Substitutions in a minibinder designed against a HIT family protein

The target was a HIT family protein from Micrococcaceae.

Target sequence: MSMDEDCIFCQIIAGRVTGFVIAANKLCVAFLDARPLNPGHTLVVPRAHHRDLHSMDEQTSAAMFNLAQQVANKLKSSELPCDGISLEMSNGAAAEQSIFHAHLHVVPRLIGDGLGRVEPPIARPGHGALAATARLLSA

Starting minibinder sequence: MFEKMEKIVKKMEKIAKRETADLENLVFHYKIYIQVIANDPNPDLKELRKLVKNFKENLKENLKFDVSPEDAKKLMKLLEELMEVAKQ

Computed backbone of the complex, before any changes:
Amino acid sequence: MSMDEDCIFCQIIAGRVTGFVIAANKLCVAFLDARPLNPGHTLVVPRAHHRDLHSMDEQTSAAMFNLAQQVANKLKSSELPCDGISLEMSNGAAAEQSIFHAHLHVVPRLIGDGLGRVEPPIARPGHGALAATARLLSA
Amino acid sequence: MFEKMEKIVKKMEKIAKRETADLENLVFHYKIYIQVIANDPNPDLKELRKLVKNFKENLKENLKFDVSPEDAKKLMKLLEELMEVAKQ
């Protein structure tokens, strides 16, 4: 497994920096976010240092999602308040990725927690524009 | 092998819990990692030995802070037992 000595997530996975690991599989580790949006907010990260979604192979991506599902199920069955689960991943600076070790957020949500996204201006492309986009992406 | 390793790690958890939260958390970390290998239908024993070696290195760093010399000695001895079991 590759490791980056300057990466805080690599250091947490190795146990060199304090982190609160709650679950793992062969390729990924789940640990608590130190600044949670709600109690139980968890990060699922690959053990190897992959900077984003695009640098991971299919086996690692699958392991990440499987562990995230396991964490979501733990949250739903726990004593922590949980009305729903958000799965979120940001890839690249434009998506506001701040730590370049791929990480999938598993966020327990509560009705009225105020974490909804700001709605963009309504833009509803017509079927022609949608069809053109679909043709572009289905090559 | 894995039953013996589990017993050793449980002893380590007990000692770590009476010392510091960081030490208890570290031992819990490696307990989880060992369980992942133990539950694999085809356990990778090379990865197990590497994992236990990494556990030893990180334990030594944690024992530099706020841990009684007596418990530090006990934890290192249990870690050596864990390494011996992993060789089998």

All structures and binding effects described here were predicted rather than measured, and experiments might show something different.

1. The I32Y substitution lowered predicted affinity relative to the starting design, which remained the parent sequence (the best design so far). In helix 2 of the binder, I32 had rested against target residues V21, I22, A23 and A24, a nonpolar stretch running from a loop into a strand. The mutant could not be placed reliably on the target, so its contacts were unknown. Tyrosine's larger ring and polar hydroxyl may have been a poor match for this patch.

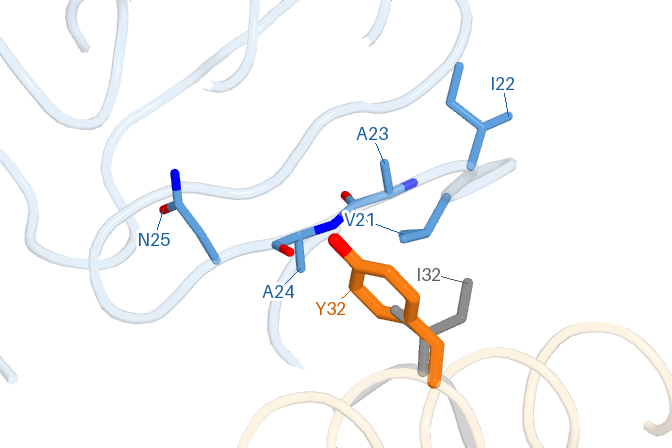
I32Y is overlaid on the parent's pose near target V21, I22, A23 and A24, with the old side chain in gray, the new one in orange and target residues in blue. Throughout, dashed lines are the polar contacts of just the one model drawn; the discussion ignores those that don't recur across predictions.

2. With N25F, in binder helix 2, the modelled interaction became much weaker, and the mutant was set aside. The asparagine had hydrogen-bonded to the backbone of target G19 and lain against target F20. No dependable binding arrangement emerged with phenylalanine. Although two aromatic rings can pair well, there may have been too little room for another ring beside this target loop.

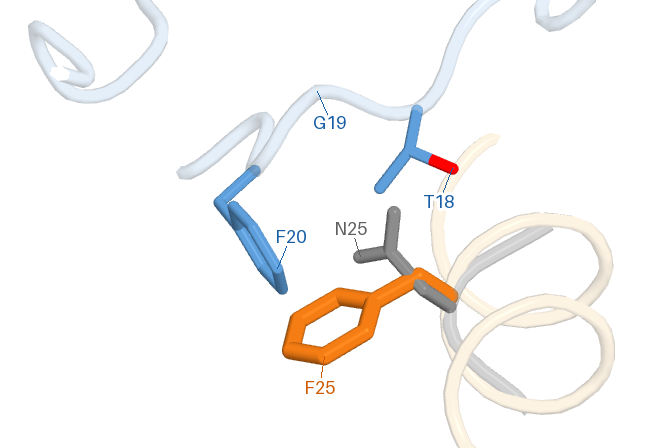
N25F is superimposed on the parent's pose beside target T18, G19 and F20.

3. Predicted affinity was essentially unchanged by N62D, in binder helix 3. Neither asparagine nor aspartate made a lasting contact with the target, which suggested that both were too short to engage it from this position. The parent sequence was retained.

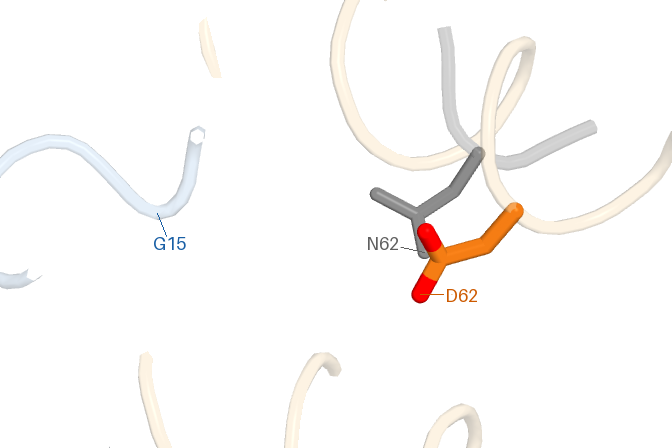
N62D is shown with target G15.

4. The H29Y mutant had much lower predicted affinity and was not kept. From binder helix 2, the histidine had leaned on target V21, whereas the tyrosine mutant yielded no trustworthy model of the complex. Both side chains are aromatic, so the extra length of tyrosine was a plausible cause.

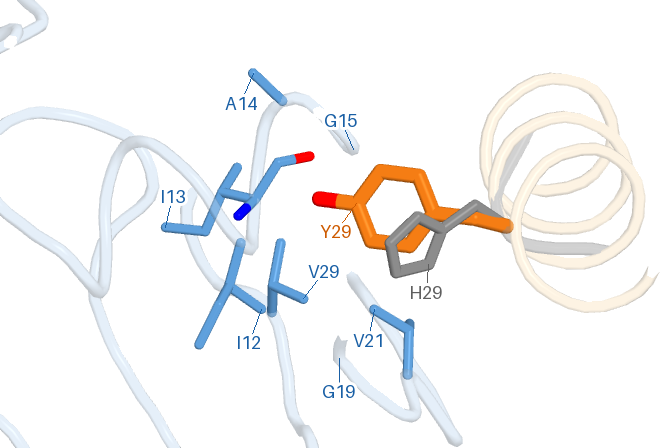
H29Y is laid onto the parent's pose among target residues including I13, G19 and V21.

5. The N62R substitution made the modelled interaction much stronger. Where asparagine had formed no persistent contact, arginine extended from binder helix 3 to hydrogen-bond with the backbone of target G15. Its long side chain ends in several hydrogen-bond donors, which probably let it reach a loop carbonyl unavailable to asparagine or aspartate. This mutant became the parent sequence.

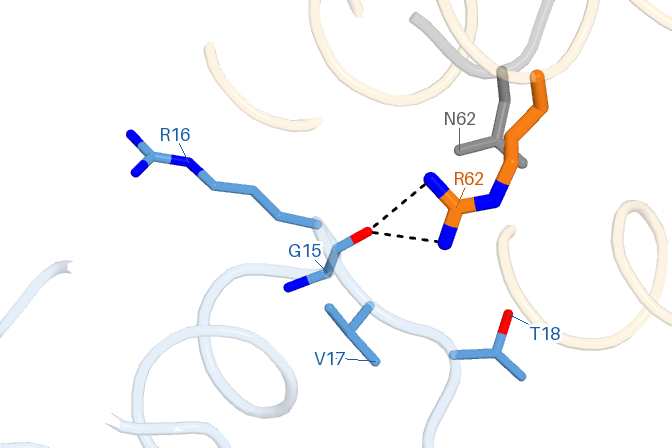
N62R is shown alongside target G15, R16, V17 and T18.

6. Predicted affinity fell sharply with D22P, in binder helix 2. In the parent sequence, the aspartate had hydrogen-bonded to target T18, but proline only grazed that residue. Binder H29 gained packing and a backbone hydrogen bond with target G19, without making up the loss. Proline has no polar side-chain group and can distort a helix, and either property may have contributed. D22 was retained.

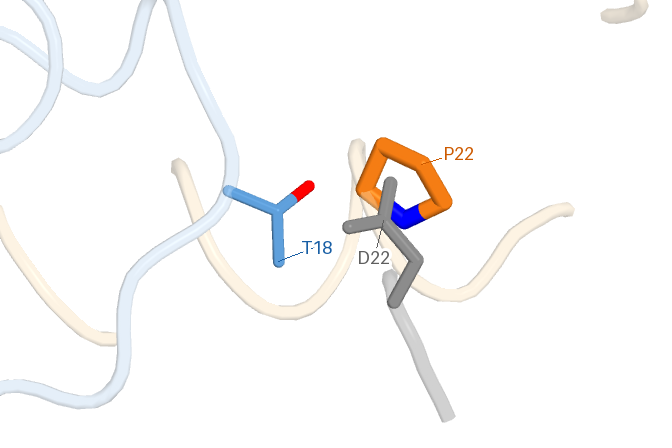
D22P is shown next to target T18.

7. For Y33L, in binder helix 2, the modelled interaction was weaker, and the parent sequence stood. Tyrosine had hydrogen-bonded to the backbone of target I13 while contacting target A24 and V29. Leucine made only glancing contact with these residues and with target R47, although binder H29 now rested against target I13. The shorter, nonpolar side chain apparently replaced neither the hydroxyl's bond nor the ring's packing.

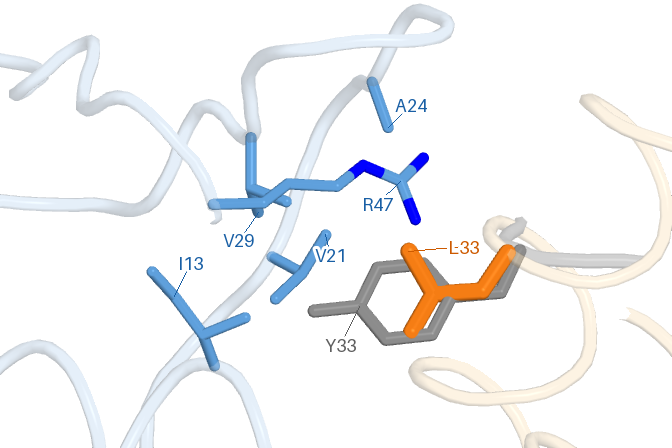
Y33L is shown with target I13, A24, V29 and R47.

8. The Y33E mutant had higher predicted affinity. Glutamate gave up the tyrosine's hydrogen bond and packing, and instead formed a salt bridge with the positively charged target R47. Binder H29 again picked up contact with target I13, but since that had also happened with leucine, the charge pair was the likelier source of the gain. The parent sequence now carried Y33E and N62R.

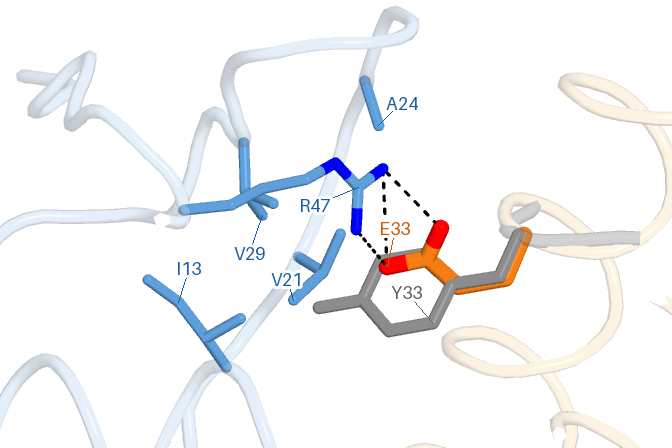
Y33E is shown among target I13, A24, V29 and R47.

9. Reversing a charge in binder helix 3 with R62E weakened the modelled interaction. The arginine's hydrogen bond to the backbone of target G15 disappeared, and glutamate found no stable partner. The bond between binder D22 and target T18 was lost as well. A carboxylate cannot donate a hydrogen bond to a backbone carbonyl, which could explain why neither acidic residue tried here engaged the loop. R62 was kept.

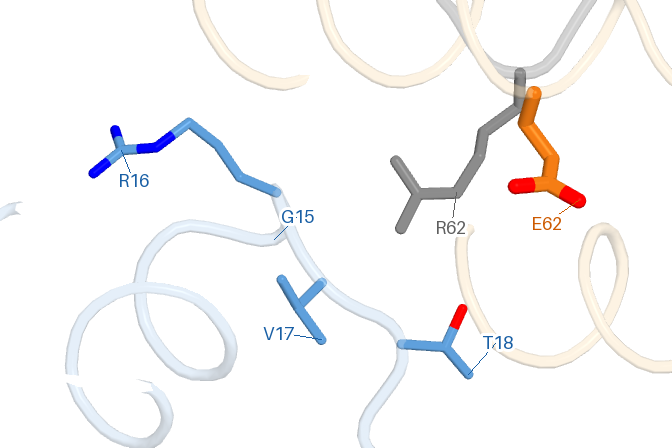
R62E is shown beside target G15, R16, V17 and T18.

10. The F28M substitution, in binder helix 2, left predicted affinity about the same and was not adopted. Phenylalanine had only brushed target V21 and I22, and methionine made similarly faint contact with V21 alone. The position seemed to lie at the edge of the interface, where either hydrophobic side chain was tolerated.

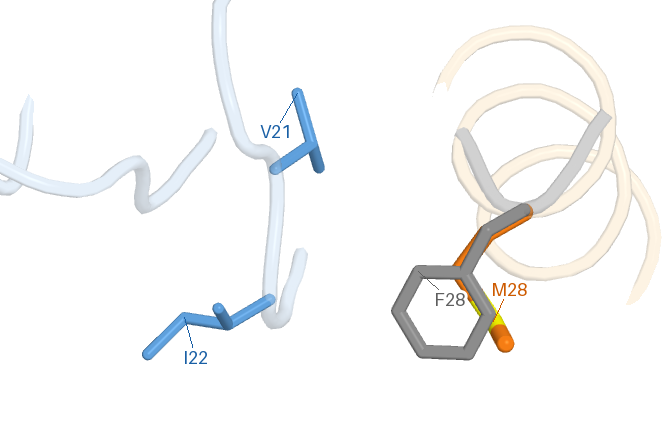
F28M is shown near target V21 and I22.

11. With D40E, in the binder loop after helix 2, the modelled interaction held roughly steady. Aspartate had formed a salt bridge with target K26, whereas the longer glutamate made only marginal contact with that lysine. The lack of a penalty suggested that this bridge contributed little, as is common for charge pairs exposed to water. The parent sequence did not change.

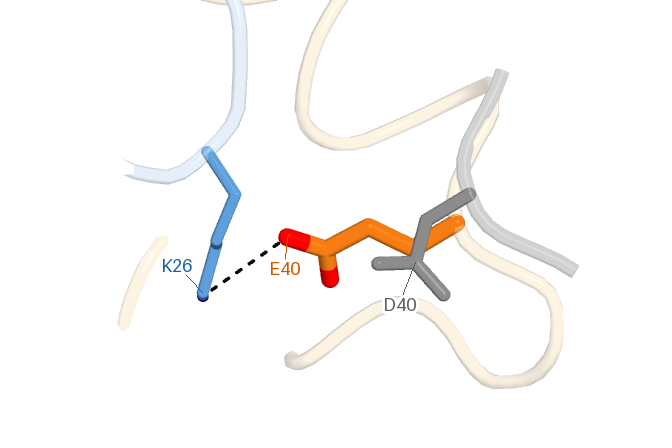
D40E is shown with target K26.

12. Predicted affinity was lower for N58L, in binder helix 3, and the substitution was dropped. Asparagine had hydrogen-bonded to the backbone of target A14 and sat against target G15. Leucine kept the G15 contact and added one with target R16, but could not form the bond. Binder H29 gained a hydrogen bond to the backbone of target I13. These additions were apparently worth less than a polar partner for the backbone at the end of the target helix.

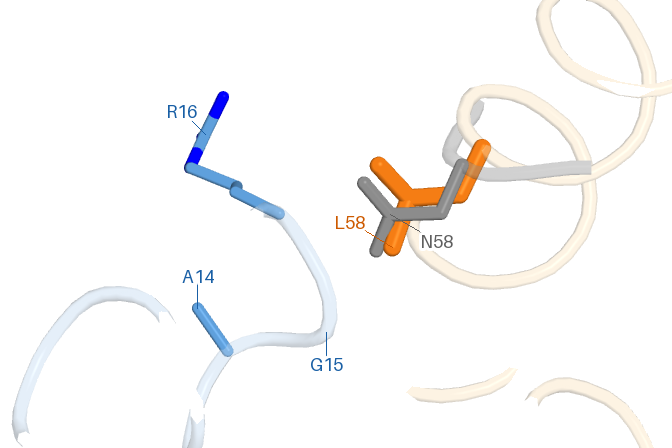
N58L is shown alongside target A14, G15 and R16.

13. The modelled interaction got much weaker with E33A, in binder helix 2. Alanine removed the carboxylate that had paired with target R47, and the mutant's position on the target became uncertain. Together with the tyrosine and leucine results, this suggested that position 33 needed a side chain long enough to reach the target and able to make a polar contact there. E33 stayed in the parent sequence.

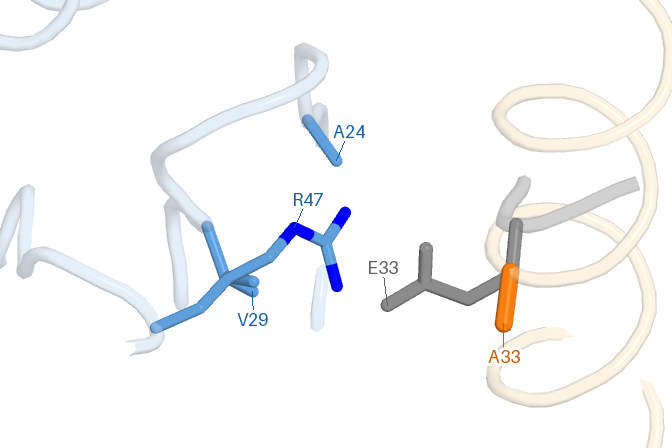
E33A is overlaid on the parent's pose near target A24, V29 and R47.

14. The N25A substitution, in binder helix 2, raised predicted affinity. Alanine lost the asparagine's hydrogen bond to the backbone of target G19 but stayed in contact with target F20, and binder R62 gained a hydrogen bond to target T18. A small side chain may have let the target loop settle more comfortably against the binder, consistent with the poor result for phenylalanine here. Alanine's preference for helices may also have helped. N25A joined Y33E and N62R in the parent sequence.

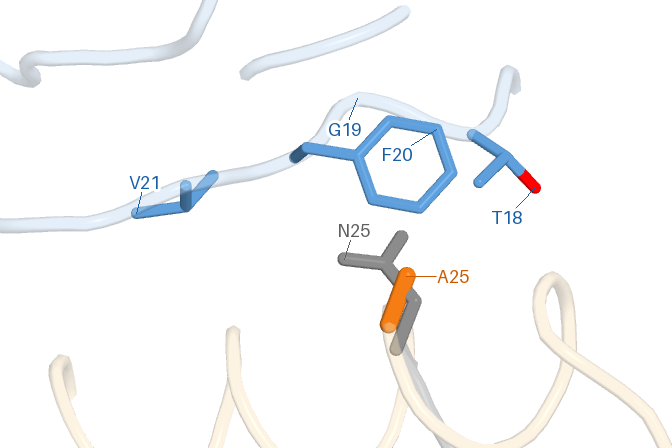
N25A is shown with target T18, G19, F20 and V21.

15. The K77D mutant was about level with the parent sequence in predicted affinity and was not carried forward. At this site in binder helix 4, neither lysine nor aspartate contacted the target consistently, so the charge reversal was probably too remote to matter.

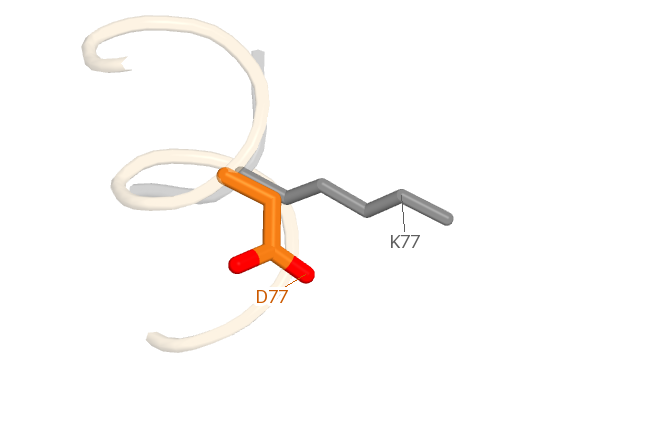
K77D is shown with no target residue close enough to be drawn.

16. Introduced into the parent sequence that now included N25A, D40E made no appreciable difference to the modelled interaction. This time the glutamate in the binder loop preserved the salt bridge that aspartate had made with target K26. The outcome was thus similar whether the bridge survived or not, supporting a minor role for it. D40 was retained.

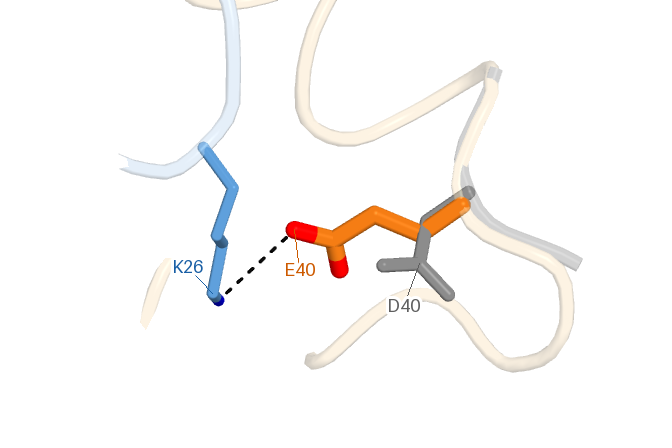
D40E is shown next to target K26.

The best design overall carried N25A, Y33E and N62R, and its predicted affinity was much higher than that of the starting design. Its interface was modelled with confidence.

Final minibinder sequence: MFEKMEKIVKKMEKIAKRETADLEALVFHYKIEIQVIANDPNPDLKELRKLVKNFKENLKERLKFDVSPEDAKKLMKLLEELMEVAKQ

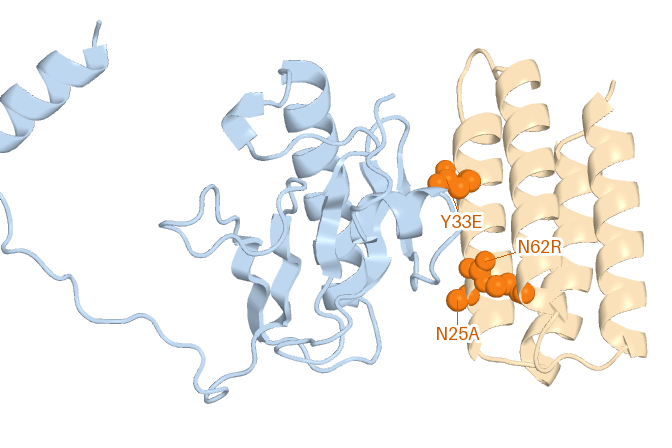
The whole final complex is shown with the target in pale blue, the binder in pale orange and the side chains changed by N25A, Y33E and N62R as orange spheres.

Taken together, the predictions favored a binder that laid closely fitting side chains along the target's nonpolar stretch and surrounded them with polar contacts. On binder helix 2, I32 covered target V21 through A24, and H29 rested on target I13 and V21; both were preferred to the bulkier tyrosine. Binder position 25 did best with a small alanine beside target F20, and position 33 with a glutamate that could pair with target R47. Binder V36 contacted target A24, N25 and K26, and binder Y30 hydrogen-bonded to the backbone of target A14, although neither was varied.

Around the end of the target helix and the following loop, the predictions favored hydrogen-bonding side chains of suitable reach: binder N58 for the backbone of target A14, binder R62 for the backbone of target G15 and for T18, and binder D22 also for T18. Binder positions 28, 40 and 77 tolerated the substitutions tried. The binder changes to avoid, judging by predicted affinity, were larger aromatic residues at 25, 29 and 32, proline at 22, leucine or alanine at 33, leucine at 58, and an acidic residue in place of the arginine at 62.